A protein surface crowded with carboxylates poses an awkward chemical problem. Its charged and polar groups are already comfortable in water, so a binder has to compensate for the water it displaces. The site here combined acidic loops, polar strands and a small hydrophobic patch, on a catechol 2,3-dioxygenase-like lactoylglutathione lyase family enzyme from Actinomycetes.

Target sequence: MSDPIFQPRGISHVRLTVTDIRRSKAFYQQLFGMPPGSDFSDQIDDPTIHDDPQRTYGGCSFTFGGQTMGLRPVAPRGDRFDPDRVGLDHLSFVVDTVDELHEAARRLSEAGIEHGDVTPIPAFGLVILSVQDPDDINLELAARAPADER

Starting design, an 87-residue helical minibinder: GTMNAEEFERRMAALEALARRYREAFRAGELSVEEALRLAEDLHRRFKRAVRALLAGGPMSDADSLRAYYARGRIYYFYIEVEKRAR

Structure prediction before any mutation:
């Protein structure tokens, strides 16, 4: 077996292209329970921002677990995520415990955010909870299954 | 009755294909929210029935579990998408 090109340690960042930065920011602030760390969304109505990478085109980002997720508001109005096109199928976030997944489901319901059931996936040794963002981007929360919960 | 792996694969593939078609029709405005909800609930019920039928013959293999995971994803995300529009 040949040497790997590099030793992966994780995903440094993911950047999601969104249609409406205010809507997406509000959703992810609520989902993560934190404000963005970098945020140029209050300038989105400045026409010069759409060509300005230094202000992330009016985007924002969230940092957790040594990783960054950014929102990039360059999608055409009315565009929607399609898991059957080349690109992303879904994005899954690590959650520490199954109890935390149940609490997340309760809080999603209280917030009026539609979501799936907390569901064991034995093939991966995981328990998952499905949710979508405002552009229909498929999101998943995943915790390791307890050894005796199959 | 019981269900073998070949029949389970056919059932999962059929449900995925339907979920995809219903999502496309819903996004095209060809289904009302009420119609799409009924269809999403039907897909969910059929999925659960197929899984129960497979489990009646013993524990699900890793291959069947993985297959179910992918079909479930398409069904659940269609349901979530429709529910979001119902609000």
């Amino acid at each position: 077996m040949s040497d790997p090109i590099f030793q992966p340690r994780g995903i440094s960042h993911v950047r999601l292209t969104v249609t409406d930065i205010r809507r997406s920011k509000a959703f992810y602030q609520q989902l993560f329970g934190m404000p963005p760390g970098s945020d140029f969304s209050d300038q989105i109505d400045d026409p010069t921002i759409h060509d300005d990478p230094q202000r992330t085109y009016g985007g924002c980002s969230f940092t957790f677990g040594g990783q960054t997720m950014g929102l990039r508001p360059v999608a055409p109005r009315g565009d929607r995520f399609d898991p059957d096109r080349v690109g992303l199928d879904h994005l899954s976030f690590v959650v520490d415990t199954v109890d935390e997944l149940h609490e997340a489901a309760r809080r999603l319901s209280e917030a009026g955010i539609e979501h799936g059931d907390v569901t064991p996936i034995p093939a991966f040794g995981l328990v998952i909870l499905s949710v979508q963002d405002p552009d229909d981007i498929n999101l998943e929360l995943a915790a390791r299954a307890p050894a005796d919960e199959r | 009755g019981t269900m073998n792996a070949e029949e389970f694969e056919r059932r999962m593939a059929a449900l995925e294909a339907l979920a995809r078609r219903y999502r496309e029709a819903f996004r095209a405005g060809e289904l009302s929210v009420e119609e799409a909800l009924r269809l999403a609930e039907d897909l969910h019920r059929r999925f659960k029935r197929a899984v129960r039928a497979l489990l009646a013959g013993g524990p699900m293999s890793d291959a069947d579990s993985l297959r179910a995971y992918y079909a479930r994803g398409r069904i659940y995300y269609f349901y979530i998408e429709v529910e979001k529009r119902a609000r």

Each variant was compared with the baseline, the best design up to that point. All structures and changes in binding were computed, not measured.

## Variant 1: S65H and I80A

Both substitutions lay in the binder's third helix, where Ser65 grazed the target's Pro122 and Ala123, and Ile80 rested against Glu114, His115, Ser130 and Gln132. The resulting complex was predicted to be far looser than the baseline's. No reliable binding arrangement emerged. Lost isoleucine packing or crowding by histidine could have been responsible.

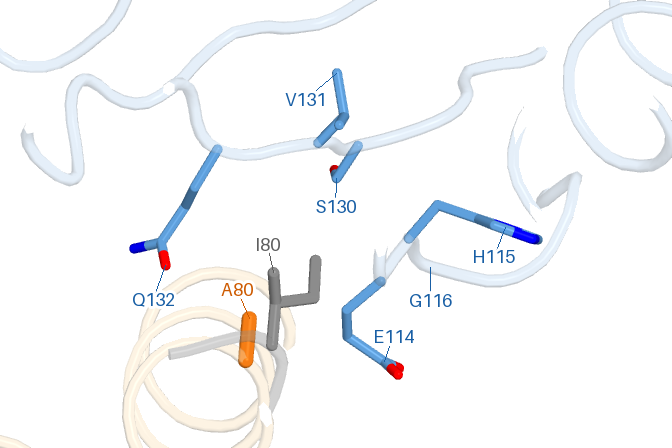
I80A beside target Glu114, His115, Ser130 and Gln132, with the old side chain in gray, the new one in orange and target residues in blue. Here and below, any dashes link polar atoms that lie close in one sampled model; a bond that most other predictions lack is treated as absent in the text.

## Variant 2: R74I

Binder Arg74, in helix 3, lay against target Pro83 and formed salt bridges with Asp84 and Asp89. When R74I was introduced, predicted binding weakened sharply, and the binder could not be placed with confidence. A short, nonpolar side chain presumably left those aspartates without an important partner.

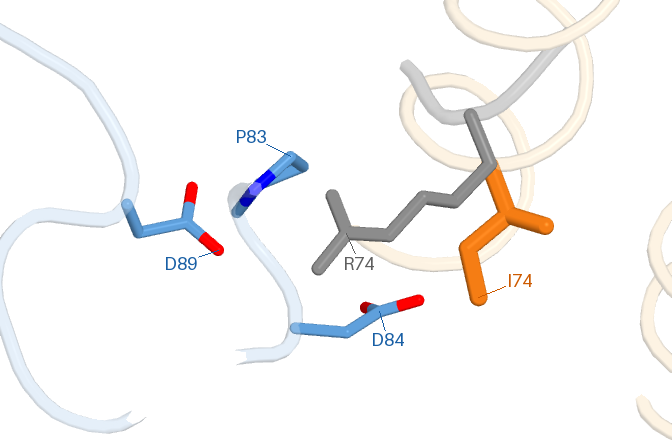
R74I with target Pro83, Asp84 and Asp89.

## Variant 3: E83R

Near the end of helix 3, binder Glu83 pressed against the similarly charged target Glu114. The charge reversal E83R strengthened predicted binding and was carried forward. Arginine kept the packing and turned a likely repulsion into a salt bridge. Elsewhere, binder Arg72 gained a salt bridge to target Asp117 and a hydrogen bond to Ser130.

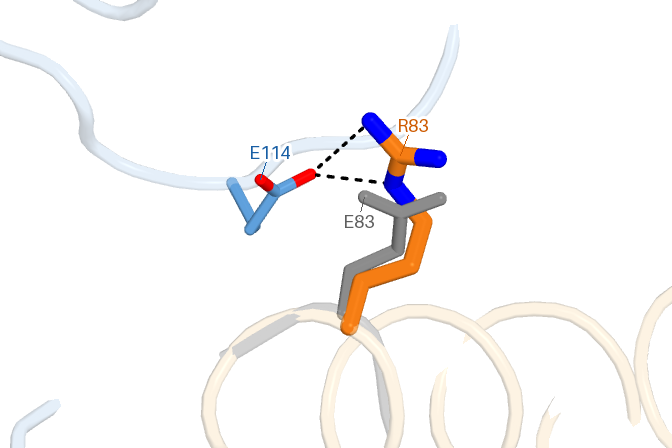
E83R next to target Glu114.

## Variant 4: Y77Q and K84H

In helix 3, Tyr77 touched target Ser130, Gln132, Asn138 and the Leu139 backbone, while Lys84 contacted Glu114, Gln132 and Asp133 and paired with Asp136. The computed verdict was a severely impaired binder, with no dependable pose. Giving up an aromatic ring and a positive charge together left their separate costs unknown.

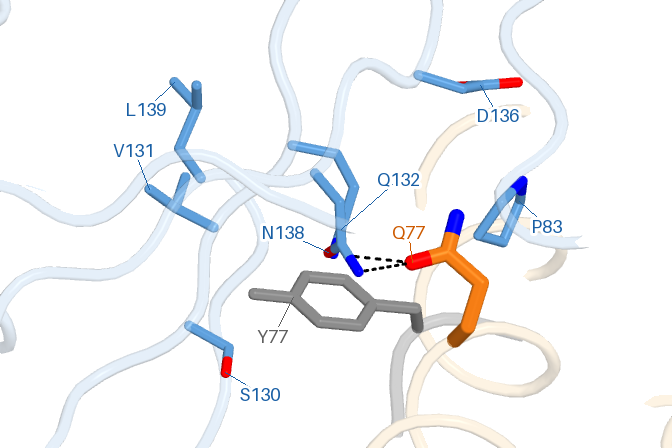
Y77Q among target residues including Ser130, Gln132, Asn138 and Leu139.

## Variant 5: R23Y, R27Q and Y77H

In helix 1, Arg23 paired with target Asp82, and Arg27 with Asp136. Binder Tyr77 lay against the target's strands around Gln132. Frankly, this mutant looked like a long step backward in the prediction. Its position on the target was uncertain, and both the lost charges and the smaller ring were plausible causes.

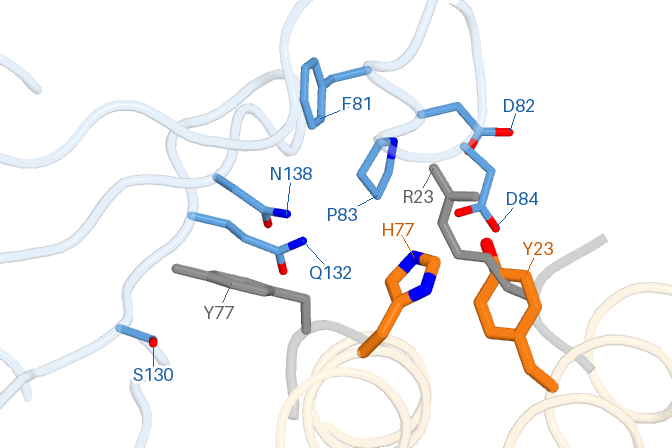
Y77H and R23Y near target Asp82, Pro83, Asp84, Gln132 and Asn138.

## Variant 6: E24Y, L66R and R72L

Glu24 in helix 1 had no consistent target contact. In helix 3, Leu66 touched target Phe124, and Arg72 engaged Asp117, Thr119, Ile128 and Ser130. Swapped into the baseline, these substitutions boosted predicted binding, and all three were kept.

Tyr24 packed against and hydrogen-bonded to target Asp82, Arg66 lay along Ala123 and Phe124, and Leu72 retained only Thr119. Binder Tyr76 and Tyr77 also rearranged their contacts. Replacing a carboxylate near an acidic loop with a hydrogen-bond donor may have helped, but no substitution was tested alone.

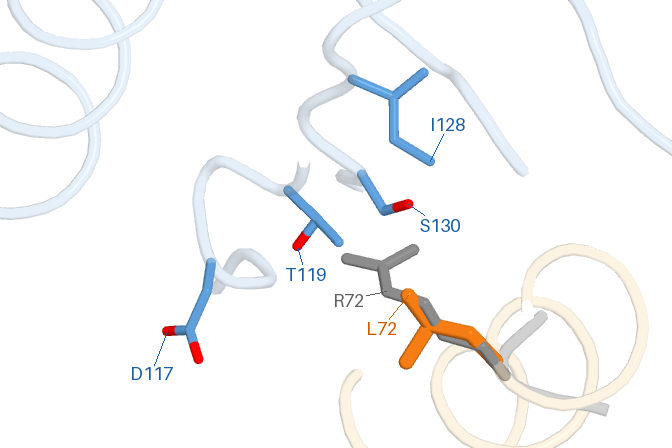
R72L with target Asp117, Thr119, Ile128 and Ser130.

## Variant 7: R20Y, R74L and I80H

Arg20 in helix 1 formed a salt bridge with target Asp84, Arg74 paired with Asp84 and Asp89, and Ile80 sat by His115 and Gln132. The complex bearing these substitutions was expected to be much looser than the baseline's. No trustworthy pose was available to explain why, though the result echoed the earlier loss of Arg74.

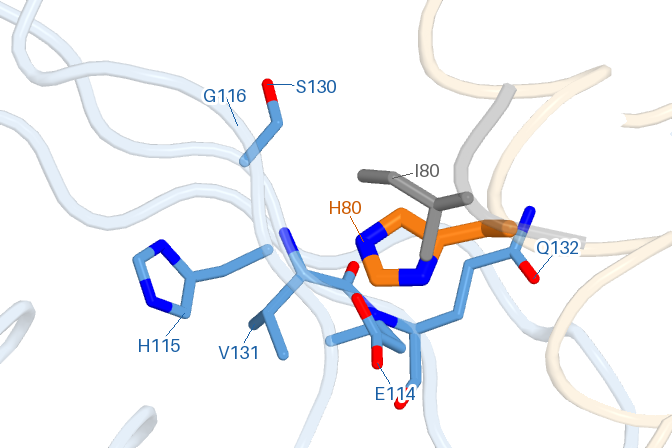
I80H, laid onto the earlier design's pose, near target Glu114, His115, Ser130 and Gln132.

## Variant 8: D62S and Y76E

Along helix 3, Asp62 touched target Ala123, while Tyr76 covered Gly116 and Ser130 and hydrogen-bonded to the Asp117 backbone. With both substitutions introduced, modelled binding improved, making this the new baseline.

Ser62 only brushed target Ala123. Glu76 kept the Gly116 and backbone contacts and added a hydrogen bond to Ser130, despite sitting near the charge of Asp117. Binder Lys48, in helix 2, gained a salt bridge to that aspartate, perhaps offsetting the repulsion. Either substitution could have supplied the benefit.

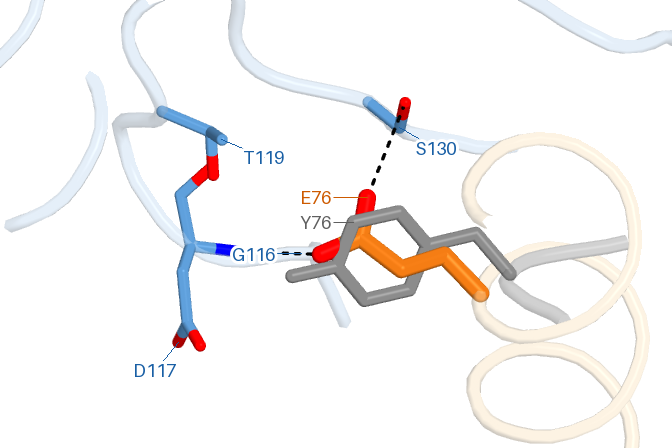
Y76E with target Gly116, Asp117, Thr119 and Ser130.

## Variant 9: R20L

Binder Arg20 leaned on target Asp84 and formed a salt bridge with it. The charge-removing R20L weakened predicted binding. Leucine hardly reached the aspartate, suggesting that arginine's length and charge were useful even with other arginines nearby.

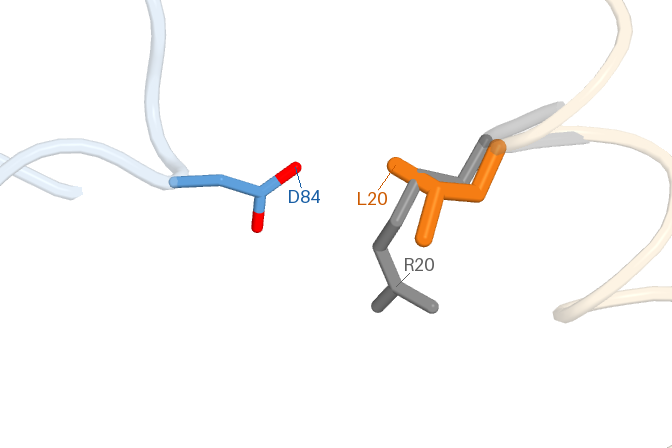
R20L beside target Asp84.

## Variant 10: S65H, R74Y and K84V

Binder Ser65 now nestled against target Pro122 and Ala123, hydrogen-bonding to the latter's backbone. Arg74 paired with target Asp84 and Asp89, and Lys84 with Asp136. The predicted verdict was a greatly impaired binder. No convincing pose emerged, possibly because so much charge complementarity disappeared at once.

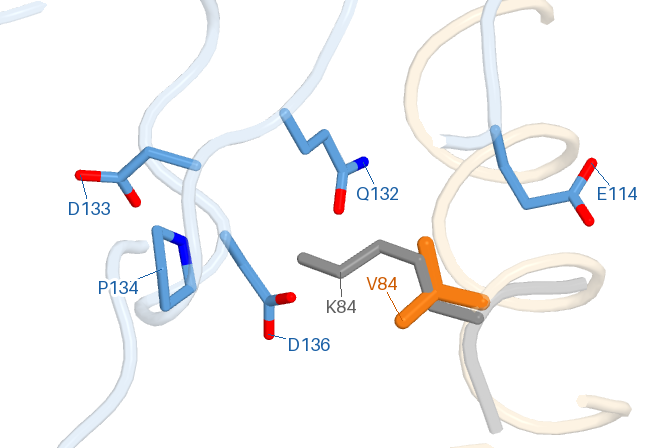
K84V near target Glu114, Gln132, Asp133 and Asp136.

## Variant 11: R23P, L72V and R83V

Binder Arg23 bridged target Asp82 and Asp84, Leu72 touched Thr119, and Arg83 paired with Glu114. This mutant looked like a major setback for predicted binding.

Pro23 made no lasting contact, Val72 skimmed target Ile121 and Ile128, and Val83 touched Glu114 without a salt bridge. Beyond the lost charges, proline may have disturbed helix 1, since it cannot donate a backbone hydrogen bond.

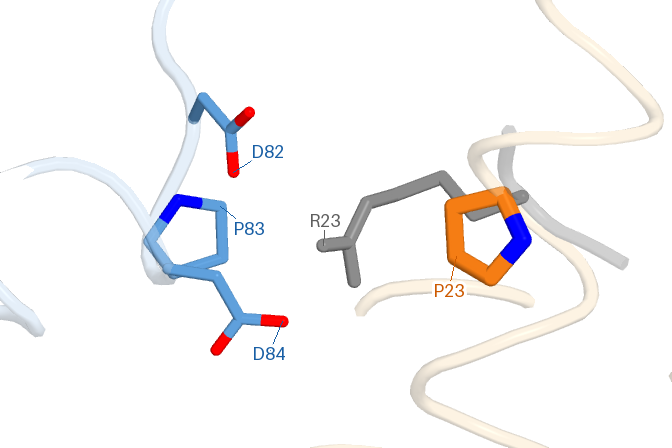
R23P with target Asp82, Pro83 and Asp84.

## Variant 12: R66F, Y77G and K84R

Binder Arg66 rested on target Phe124. Tyr77 by now sat among Phe81, Pro83, Gln132, Asp136 and Asn138, and Lys84 bonded to Gln132, Asp133 and Asp136. Placed in the baseline, these substitutions badly impaired computed binding.

Phe66 still touched target Phe124, and Arg84 kept the Asp136 salt bridge while trading Gln132 for Pro134. Gly77 retained only a backbone hydrogen bond to Gln132. Replacing a well-packed ring with flexible glycine seemed the likeliest cause, although it was not isolated.

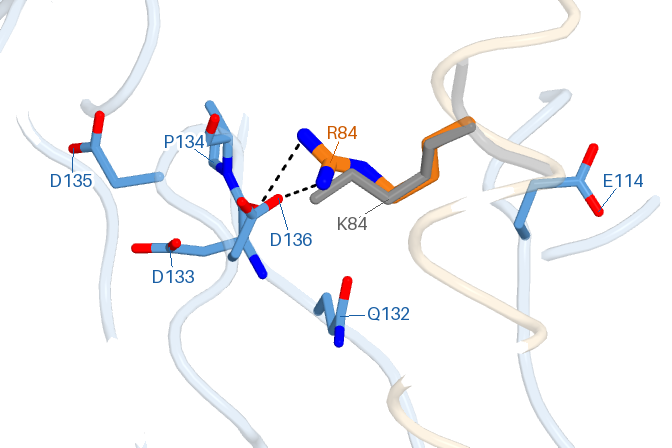
K84R near target Glu114, Gln132, Asp133, Pro134 and Asp136.

## Variant 13: R23W

Binder Arg23 lay over target Pro83, pairing with Asp82 and Asp84 on either side. The R23W complex was predicted to be looser than the baseline's. Tryptophan packed against Asp82 and Pro83, and binder Tyr24 moved its hydrogen bond from Asp82 to Asp84. Aromatic bulk apparently could not replace the salt bridges.

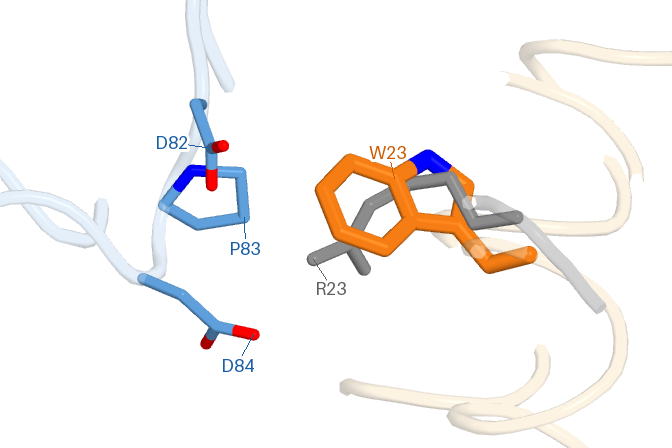
R23W with target Asp82, Pro83 and Asp84.

## Variant 14: S65L and R74N

Binder Ser65 hydrogen-bonded to the backbone of target Ala123, while Arg74 held Pro83, Asp84 and Asp89. When both were replaced, predicted binding fell steeply.

Leu65 still touched target Pro122 and Ala123 but lost the hydrogen bond, and Asn74 had no stable partner. Binder Lys48, Leu72 and Glu76 also lost contacts. Asparagine probably lacked the necessary reach and charge, consistent with every other replacement of Arg74.

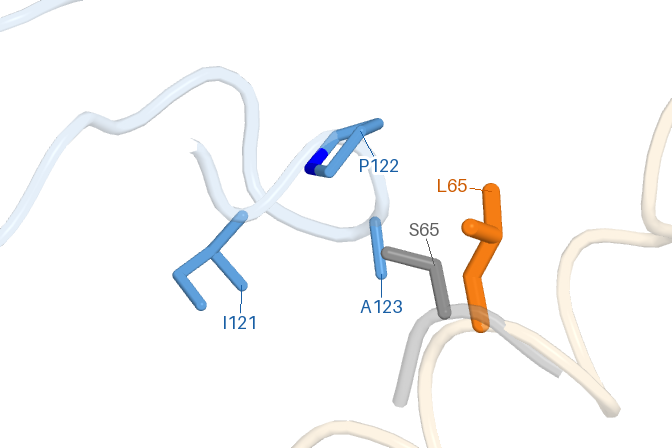
S65L with target Ile121, Pro122 and Ala123.

## Variant 15: Y69F

Tyr69, in helix 3, lay on the target's hydrophobic patch of Ile121, Phe124 and Ile128 and hydrogen-bonded to Glu140. The conservative Y69F, which removed only the hydroxyl, weakened modelled binding. Phenylalanine kept the same packing partners, pointing to the lost hydrogen bond as the cause.

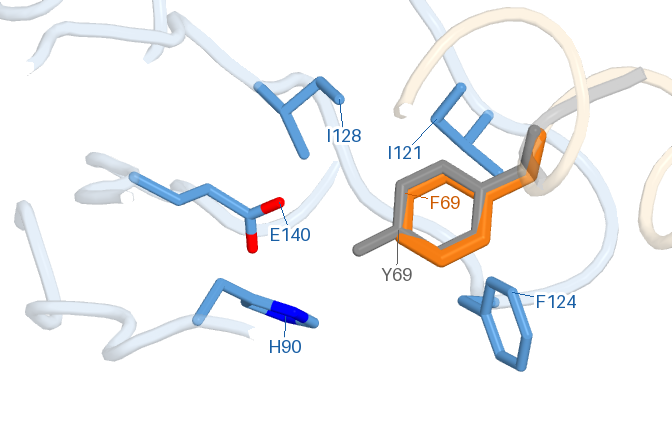
Y69F near target Ile121, Phe124, Ile128 and Glu140.

## Variant 16: I80Q

Binder Ile80 fitted between target Glu114, His115, Ser130 and Gln132. The computed verdict on I80Q was an impaired binder. Glutamine kept His115 and hydrogen-bonded to Ser130 but gave up the remaining packing, and binder Lys84 no longer packed against Gln132. Polar residues have carbon surfaces too, and isoleucine probably fitted these better.

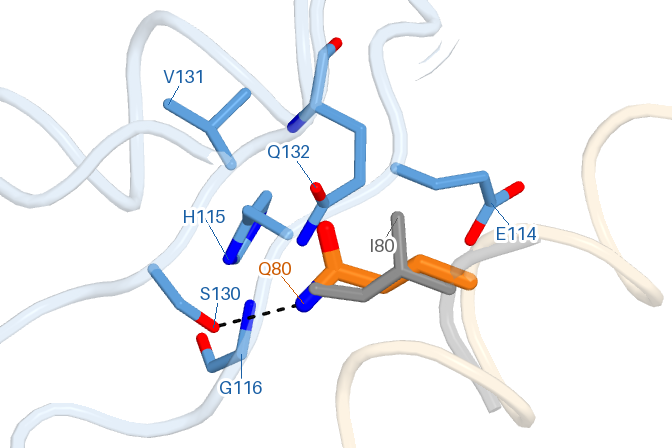
I80Q among target Glu114, His115, Ser130 and Gln132.

## Variant 17: Y69I and R85D

Binder Tyr69 linked the hydrophobic patch with target Glu140, while Arg85, late in helix 3, sat near the like charge of target Arg80. On the prediction, this mutant looked like a step backward.

Asp85 formed a salt bridge with Arg80, but Ile69 lost Ile128 and Glu140, and binder Lys48 and Ser65 shed contacts. Any benefit from the new charge pair was apparently outweighed.

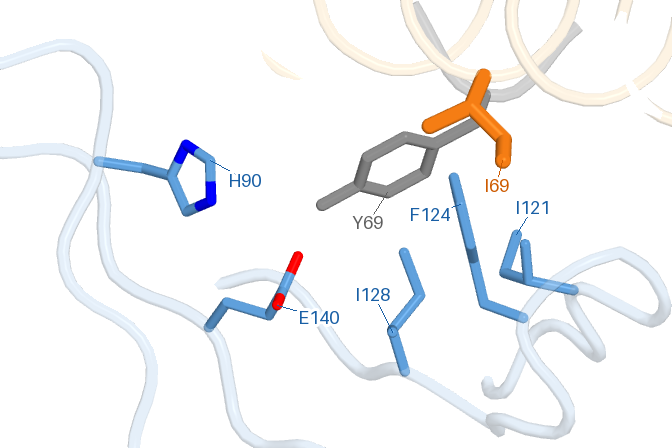
Y69I near target Ile121, Phe124, Ile128 and Glu140.

## Variant 18: E81S

Binder Glu81, in helix 3, sat close to the negative charge of target Asp136. Swapped into the baseline, E81S left predicted binding essentially unchanged and was not kept. Serine removed the like-charge pairing and hydrogen-bonded to target Gln132, so the contacts did not explain the lack of gain.

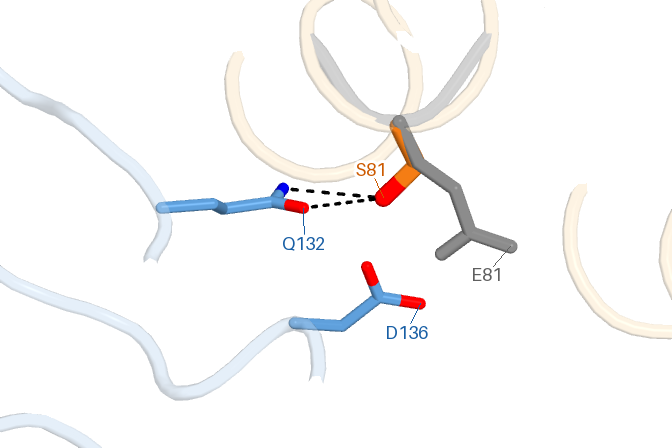
E81S with target Gln132 and Asp136.

## What the predictions favored

The best design overall was variant 8, which carried E24Y, D62S, L66R, R72L, Y76E and E83R. It had a confidently modelled interface and was predicted to bind far better than the start.

Its sequence: GTMNAEEFERRMAALEALARRYRYAFRAGELSVEEALRLAEDLHRRFKRAVRALLAGGPMSSADSRRAYYALGRIEYFYIEVRKRAR

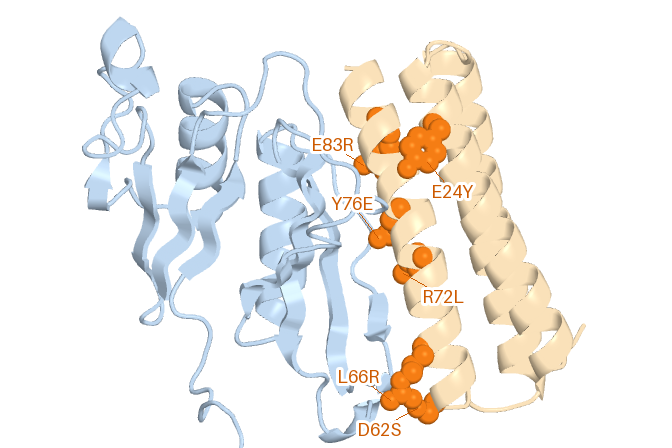
The whole final complex, with the target in pale blue, the binder in pale orange and side chains that differ from the start as orange spheres.

The predictions favored long, positive side chains opposite the target's carboxylates. Binder Arg20, Arg23 and especially Arg74 served the region holding target Asp82, Asp84 and Asp89, while Arg83 suited Glu114. Binder Arg27 and Lys84 paired with target Asp136, though neither was changed alone.

Among those charges, the preferred binder had tyrosine at position 69, with a ring for the hydrophobic patch and a hydroxyl for target Glu140, and a branched nonpolar residue at 80. Combined substitutions also supported, less directly, keeping tyrosine at 77 and a small serine at 65.

The changes to avoid were removing the arginines that met the acidic loop, trading close packing for a polar contact at 80, and probably putting proline or glycine into the contact helices. Charge matching was only part of the picture, since the best predicted binder tolerated glutamates at 76 and 81, each beside a target aspartate.